The target is dTDP-4-dehydrorhamnose 3,5-epimerase, a bacterial enzyme that helps make the sugar L-rhamnose. The site combines a surface of beta strands with nearby loops, including a stretch close to the C-terminus.

Target sequence: MIKGVMLTPLSIVPVPEGDVLHAIRADSPGFRDFGEAYFSTVGHGRVKAWKRHRRMTLNIVVPVGEILFAIHDDREGSVSRGQTQSVILSRDNYRRLTVAPGLWMGFQGLEEGLNLLLNVADLMHDPAEADRLAPEAIAFDWETT

The binder is an antibody Fv, with each chain numbered sequentially. Starting design: VH: QVQLQESGPGLVKPSETLSLTCTVSGFSVSKYFLHWVRQAPGKGLEWLGVIDYARIAYYNTPFTSRLTISVDTSKNQFSLKLSSVTAADTAVYYCARNVLLAFDHWGQGTLVTVSS VL: EIVLTQSPDFQSVTPKEKVTITCRASQSINILLHWYQQKPDQSPKLLIKHASKLESGIPSRFSGSGSGTDFTLTINSLEAEDAATYYCQQSTMYPYTFGQGTKLEIK

The predicted pose of the binder on its target:
């Protein structure tokens, strides 16, 4: 496991009118503080990569569709430097992904329909706090289309 | 048809370098992650390493000092070199393609025996 | 390194029976667990990817389940051609690792 990557099992509470999908609580593992929350979508086979936050902790759930995440560790002095970890999230594999600052992340939509993530971050968005690389800059075996 | 085929000498002397080539058809080596896996006689499968389409390789820990994986795009081939071999390196060697993190196609395998 | 432990190592089975093979990971691998079949003198063949997704062309008598650390391959109504060695394999991170294998033989 890459240090700073955590997966927390989440509950889905069945209700006849429609299920309740738990996401995050203030006492949840991986919660640091609340800065912002947003949804992001990704089309089937489409890739959004690579982004690294210098200070922000991400807490991600996928309530609709299925998304493949890749987390790459390029941190100086890390025991897992050079490693990439793969995670698939969906309603059928319902977990929260926590990503610590300093890690590169990308993701790919796997479902034909909507692929939707929610990110609950501990800081407000700040473009100066994030780094970007083209998808090809860190080799990862994304699904070919 | 996706196909992979290993080739190389079936007998290698101890302390020498084992050299194998995987010839690929039905897809381009420049578009996929390409792996080597081996199986000692009567034993299980052992992952050796991978090379990406950017020519960066990752090797299993025991092999980091002895193993080189490379790609020849013009021949649609990738290769394995394992230096300083011993009898413990006697195995069937497979090349394999990875798609969505699973090995969807394998070569036929080639037996390499390390013997005096 | 993520160690995968299969059970049993060997099983002698009767045709038409239900067979269950387990794979336990030394740490969570999410659903990134795949199953392969290897017949004598043949290369491995992908049966199931991502714990439960049946590969195209594989008979529906094969199924997989599990997530995290505990995974199962099931063969419903075993056929004689299913005599083989079965391996689980994880791809959550390098180095990729295989289970030690489970050999099925027909009585």
């Amino acid at each position: 496991m890459i240090k700073g990557v955590m997966l927390t099992p989440l509950s889905i509470v069945p209700v006849p009118e429609g299920d309740v999908l738990h996401a995050i609580r203030a006492d949840s593992p991986g919660f640091r503080d609340f800065g912002e929350a947003y949804f992001s979508t990704v089309g089937h086979g489409r890739v959004k990569a690579w982004k690294r936050h210098r200070r922000m902790t991400l807490n991600i759930v996928v309530p609709v569709g299925e998304i493949l995440f890749a987390i790459h560790d390029d941190r100086e002095g890390s025991v897992s430097r050079g490693q990439t970890q793969s995670v698939i999230l969906s309603r059928d594999n319902y977990r929260r992904l926590t990503v610590a600052p300093g890690l590169w992340m990308g993701f790919q939509g796997l479902e034909e329909g909507l692929n939707l993530l929610l990110n609950v971050a501990d800081l407000m968005h700040d473009p100066a706090e994030a780094d970007r690389l083209a998808p090809e800059a860190i080799a990862f075996d994304w699904e070919t289309t | 048809q996706v196909q992979l085929q290993e080739s190389g000498p079936g007998l290698v002397k101890p302390s020498e370098t084992l050299s194998l080539t995987c010839t690929v058809s039905g897809f381009s080596v420049s578009k996929y992650f390409l792996h080597w896996v081996r199986q000692a006689p009567g034993k299980g499968l052992e992952w050796l390493g991978v090379i990406d389409y950017a020519r960066i390789a990752y090797y299993n820990t025991p092999f980091t000092s002895r193993l080189t994986i490379s790609v020849d795009t013009s021949k649609n081939q990738f290769s394995l070199k394992l230096s300083s071999v011993t009898a413990a390196d006697t195995a069937v060697y497979y090349c394999a393609r990875n798609v969505l993190l699973a090995f969807d196609h394998w070569g036929q395998g080639t037996l390499v025996t390390v013997s005096s | 390194e993520i160690v995968l432990t299969q059970s049993p190592d060997f099983q002698s089975v009767t045709p038409k029976e239900k067979v269950t093979i387990t794979c336990r990971a030394s740490q969570s691998i999410n659903i990134l667990l795949h199953w392969y079949q290897q017949k004598p003198d043949q290369s491995p063949k992908l049966l199931i990817k991502h714990a439960s997704k049946l590969e195209s062309g594989i008979p529906s008598r094969f199924s997989g389940s599990g997530s995290g650390t505990d995974f199962t391959l099931t063969i419903n109504s075993l056929e004689a051609e299913d005599a083989a060695t079965y391996y689980c394999q994880q791809s959550t991170m390098y180095p990729y690792t295989f289970g030690q294998g489970t050999k099925l033989e027909i009585k």

All structures and binding effects here are predictions, and none of these antibodies has been made or tested.

At the start, the light chain covers the target strand carrying S86 and I88, and light-chain K53 forms a salt bridge with target E66. The heavy chain meets the C-terminal loop, where heavy-chain F33 lies against target A139, F140 and D141. Each mutant is made from the best design so far, called the reference, and compared with it.

What does heavy-chain L100->R do in CDR-H3?

Result: The change is predicted to stabilize the complex, and this mutant becomes the reference. Leucine rests against target E143 but offers nothing to its negative charge. Arginine keeps that contact and adds a salt bridge to E143, which is the likely source of the gain.

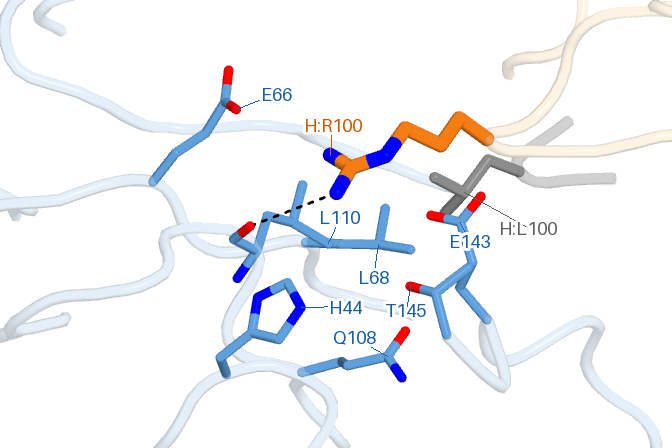
Heavy-chain L100->R, with the old side chain in gray, the new one in orange, and target residues including Q108, L110 and E143 in blue. Here and below, any dashes link polar atoms that lie close in one sampled model; the description keeps to bonds found in a majority of the models.

How does an aromatic ring fare at the same position, with heavy-chain R100->Y?

Result: This mutant comes out far behind in the prediction, so arginine stays. Tyrosine lies against target L110 and E143 and hydrogen-bonds to E143, but the salt bridge is gone. Since both leucine and tyrosine trail arginine, positive charge appears to matter more here than packing or a neutral hydrogen bond.

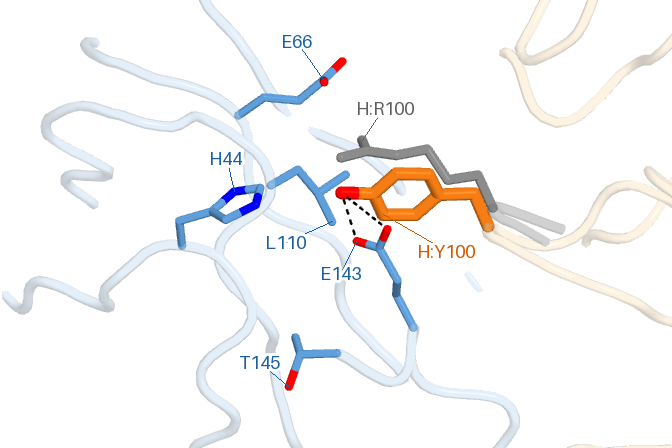
Heavy-chain R100->Y beside target L110 and E143.

What happens with light-chain I31->H in CDR-L1?

Result: The modelled interface deteriorates sharply, and the reference stands. Isoleucine sits against target I88 and N93. The histidine mutant cannot be placed reliably on the target, so its contacts are unknown. A rigid, polar ring may be a poor partner for the hydrophobic side chain of target I88.

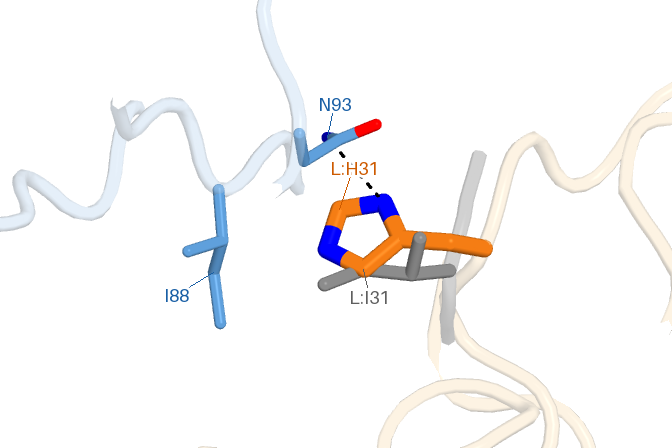
Light-chain I31->H with target I88 and N93.

What if heavy-chain D52->E in CDR-H2 is combined with heavy-chain L101->Y in CDR-H3?

Result: The pair is predicted to destabilize the complex severely, and neither change is kept. In the reference, D52 only grazes target A139, while L101 rests on target L68. The mutant has no trustworthy binding position from which to read new contacts. Both side chains grow, so crowding is plausible, but the loss cannot be assigned to either one.

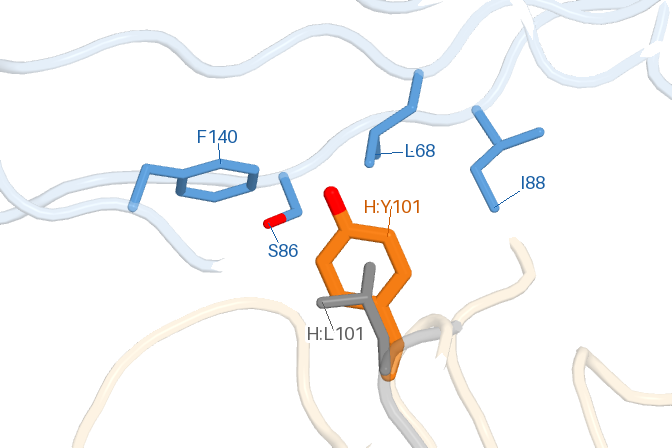
Heavy-chain L101->Y, laid onto the pose of the reference, near target L68, S86, I88 and F140.

How do heavy-chain A54->L in CDR-H2 and heavy-chain N98->S in CDR-H3 perform together?

Result: The modelled interface improves greatly, and both changes enter the reference. A54 has no lasting contact with the target, whereas the longer leucine reaches the nonpolar side chains of target I138 and A139. N98 only brushes target D141, whereas serine hydrogen-bonds to it.

Other contacts shift too. Heavy-chain Y53 now leans on target A139 and hydrogen-bonds to the backbone of target F140, and heavy-chain R100 gains a hydrogen bond to target Q108. Light-chain Q27 loses its hydrogen bond to the backbone of target M1. The heavy chain seems to settle more closely around the C-terminal loop, though the share owed to each change is unknown.

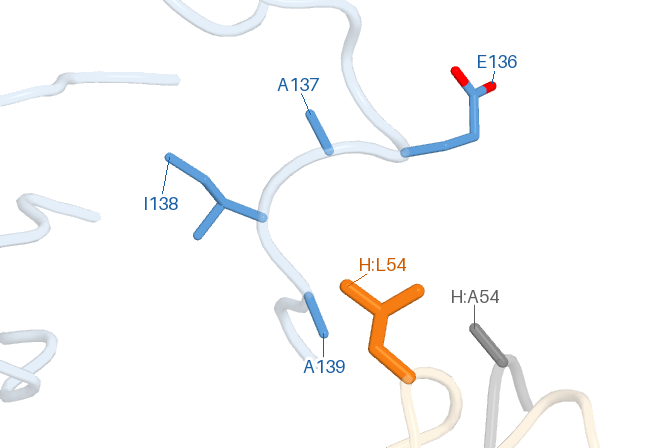
Heavy-chain A54->L alongside target E136, A137, I138 and A139.

What is the effect of light-chain M93->I in CDR-L3?

Result: Isoleucine comes out ahead in the prediction and is carried forward. Methionine touches target M1, Q83 and Q85. Isoleucine keeps M1 and Q83 but gives up Q85, and neighboring light-chain T92 now meets target M1. A shorter, less flexible side chain may fit this spot more neatly, although the contacts alone do not settle the reason.

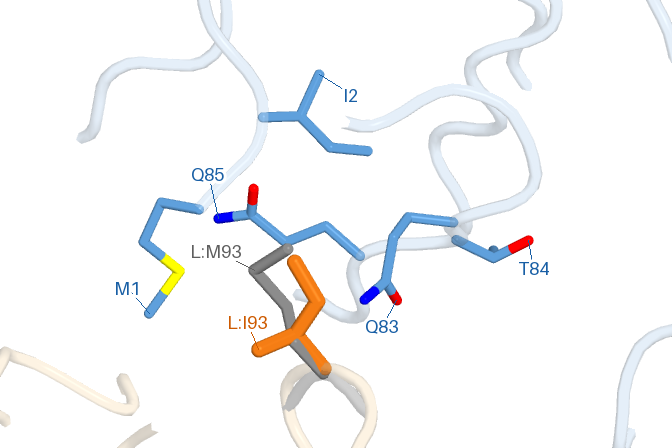
Light-chain M93->I with target M1, Q83 and Q85.

How does heavy-chain V99->I in CDR-H3 compare?

Result: The modelled interface is essentially unchanged, and valine is retained. Both residues lie against target E143, and the extra carbon of isoleucine finds no new partner.

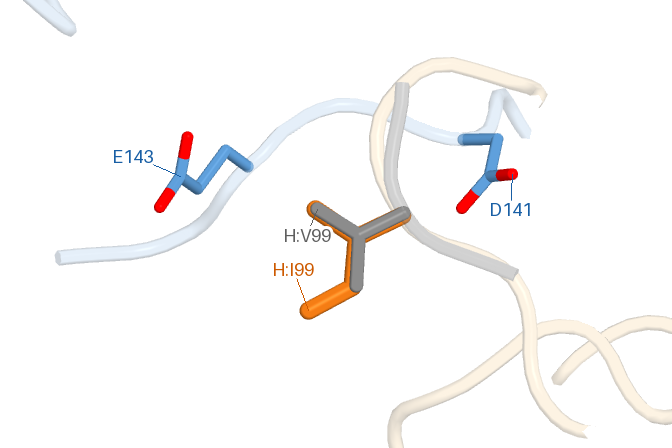
Heavy-chain V99->I next to target D141 and E143.

What follows from pairing light-chain T92->V with light-chain I93->M in CDR-L3?

Result: The mutant comes out about level in the prediction, so the reference keeps T92 and I93. Valine preserves the contact with target M1 and the backbone-to-backbone hydrogen bond with target S86. Lacking a hydroxyl, it loses threonine's additional bond to the S86 backbone. Methionine touches target I2 as well as M1 and Q83.

Methionine trails isoleucine when position 92 is threonine, so valine may be offsetting that cost, or the two positions may influence each other. Valine's effect alone is not isolated.

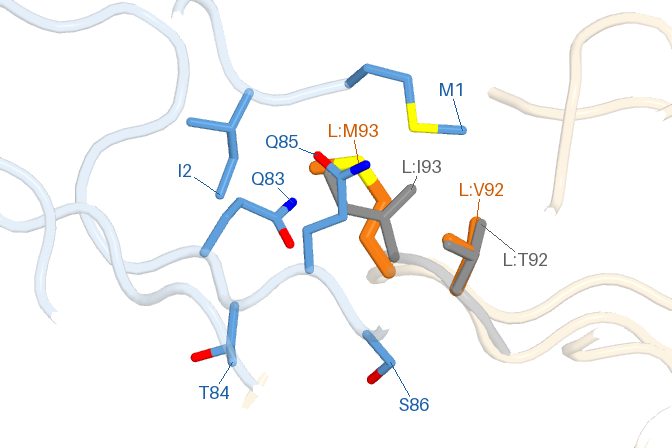
Light-chain T92->V and I93->M among target M1, I2, Q83 and S86.

What does heavy-chain S98->T do in CDR-H3?

Result: Predicted stability stays about the same, and serine remains. Either side chain hydrogen-bonds to target D141, which suggests that the shared hydroxyl is the useful feature and that there is room for an added methyl group.

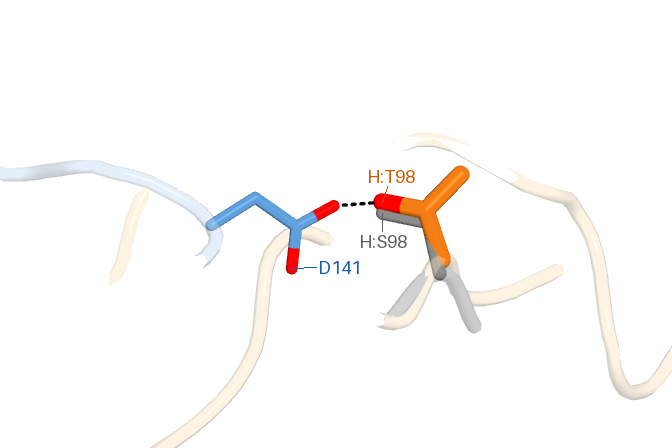
Heavy-chain S98->T with target D141.

What happens when CDR-H2 takes both heavy-chain Y53->D and heavy-chain Y58->R?

Result: Together they are predicted to destabilize the complex, and both are dropped. Y53 covers target A139 and hydrogen-bonds to the backbone of target F140, while the short aspartate loses that bond and hardly reaches A139. It also brings negative charge toward an acidic loop. At position 58, tyrosine's packing and hydrogen bond with target Q83 give way to a hydrogen bond from arginine to the backbone of target G82. This mutant alone cannot show which change is responsible.

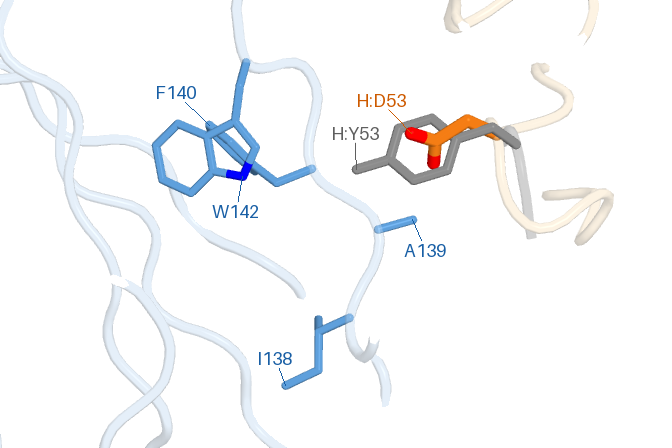
Heavy-chain Y53->D near target I138, A139, F140 and W142.

How does light-chain I31->M fare in CDR-L1?

Result: It roughly ties with the reference in the prediction and is not adopted. Methionine touches target I88 and N93 just as isoleucine does, although light-chain T92 loses contact with target M1. Set beside the histidine mutant, this suggests that the position accepts nonpolar chains of different shapes more readily than a polar ring.

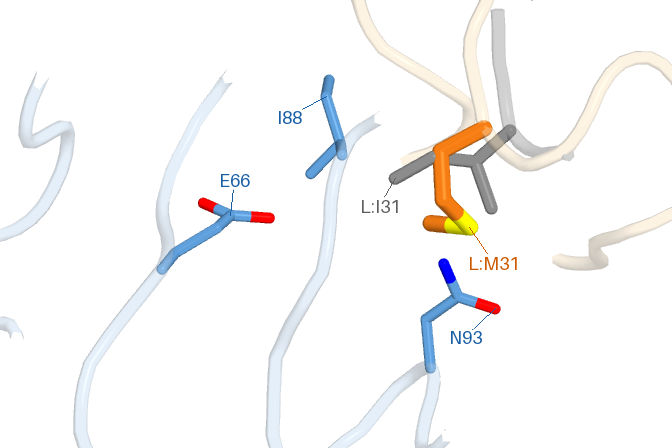
Light-chain I31->M with target E66, I88 and N93.

What does heavy-chain Y58->R do on its own?

Result: The modelled interface holds steady, and the reference keeps tyrosine. Arginine again trades the contacts with target Q83 for a hydrogen bond to the backbone of target G82, apparently an even exchange. That points to heavy-chain Y53->D as the probable cause of the loss in the double mutant.

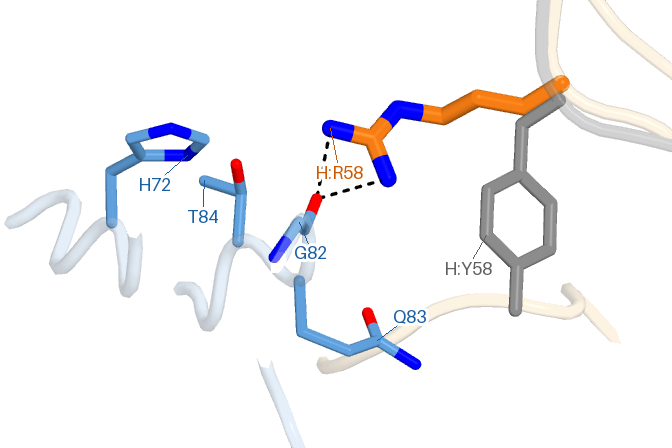
Heavy-chain Y58->R beside target G82, Q83 and T84.

What comes of adding a hydroxyl in CDR-H1, with heavy-chain F33->Y?

Result: Tyrosine comes out behind in the prediction, so phenylalanine stays. The ring still lies on target A139, F140 and D141, and it gains hydrogen bonds to the backbone of A139 and F140. Elsewhere, light-chain T92 loses contact with target M1. These contacts do not readily explain the decline. One possibility is that stripping water from the hydroxyl and fitting it in costs more than the new bonds return.

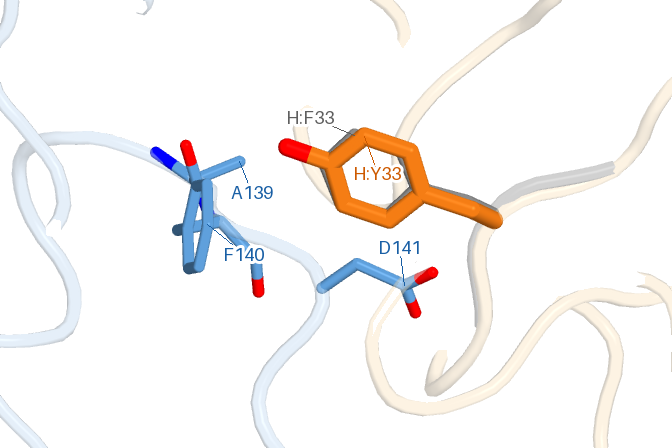
Heavy-chain F33->Y against target A139, F140 and D141.

What is the effect of heavy-chain L101->F in CDR-H3?

Result: The change is predicted to destabilize the complex strongly and is not kept. In the current reference, leucine rests on target F140 and D141, with a backbone hydrogen bond to D141. Phenylalanine keeps these contacts and also reaches target L68 and S86.

Its neighbors shift, however. Heavy-chain R100 gains a backbone hydrogen bond to target D141 but loses its bond to target Q108. Heavy-chain V99 comes away from target E143, and light-chain T92 from target M1. The ring may be too bulky to fit without displacing the loop, a reading consistent with the earlier double mutant carrying tyrosine here.

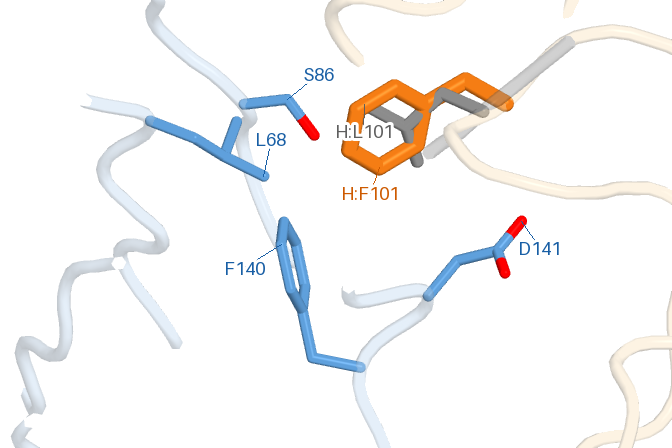
Heavy-chain L101->F among target L68, S86, F140 and D141.

How does heavy-chain I56->K in CDR-H2 compare?

Result: The prediction barely moves, and isoleucine remains. Neither side chain makes a persistent contact with the target, which probably explains why swapping a hydrophobic residue for a charged one matters so little.

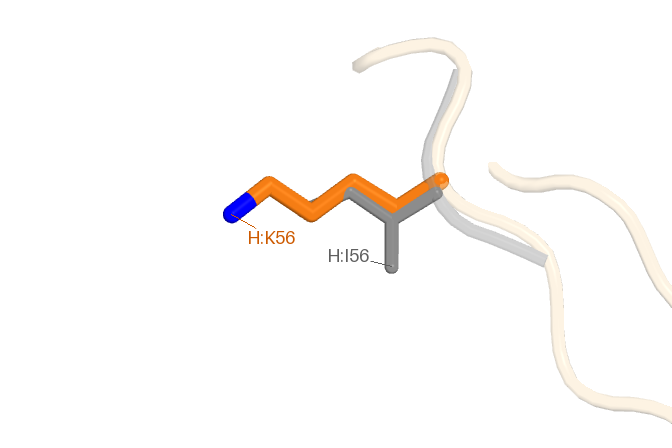
Heavy-chain I56->K, with no target residue close enough to be drawn.

Which design is best overall?

It carries heavy-chain A54->L, N98->S and L100->R together with light-chain M93->I. It comes out far ahead of the start in the prediction, and its interface is modelled with confidence.

Its sequence: VH: QVQLQESGPGLVKPSETLSLTCTVSGFSVSKYFLHWVRQAPGKGLEWLGVIDYLRIAYYNTPFTSRLTISVDTSKNQFSLKLSSVTAADTAVYYCARSVRLAFDHWGQGTLVTVSS VL: EIVLTQSPDFQSVTPKEKVTITCRASQSINILLHWYQQKPDQSPKLLIKHASKLESGIPSRFSGSGSGTDFTLTINSLEAEDAATYYCQQSTIYPYTFGQGTKLEIK

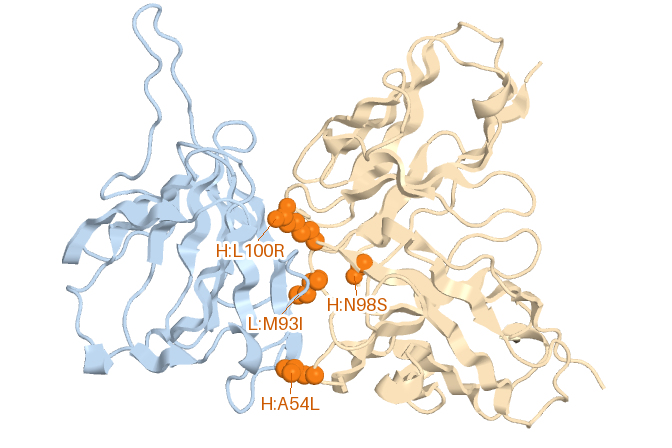
The whole final complex, with the target in pale blue, the binder in pale orange, and the side chains that differ from the start as orange spheres.

What does this target want from a binder?

Along the target's C-terminal loop, the predictions favor a positive charge at heavy-chain 100 to pair with target E143. They also favor the combination of leucine at heavy-chain 54, against target I138 and A139, and a small hydroxyl side chain at heavy-chain 98, bonded to target D141. Heavy-chain F33, Y53 and L101 supply the packing around target A139 to D141.

On the strands, the predictions favor a nonpolar chain at light-chain 31 over target I88, and isoleucine at light-chain 93 near target M1 and Q83. Light-chain 92 pairs with target S86 through its backbone. Light-chain N30, L32, H50, K53, S67 and Y94 also make modelled contacts, but no mutant probes them. Heavy-chain 56, 58 and 99 tolerate the alternatives tried.

The changes to avoid, as predicted, are an uncharged residue at heavy-chain 100, an aromatic ring at heavy-chain 101, tyrosine at heavy-chain 33, histidine at light-chain 31 and probably aspartate at heavy-chain 53. As heavy-chain 33 and 101 show, a side chain can gain contacts while the modelled interface as a whole deteriorates.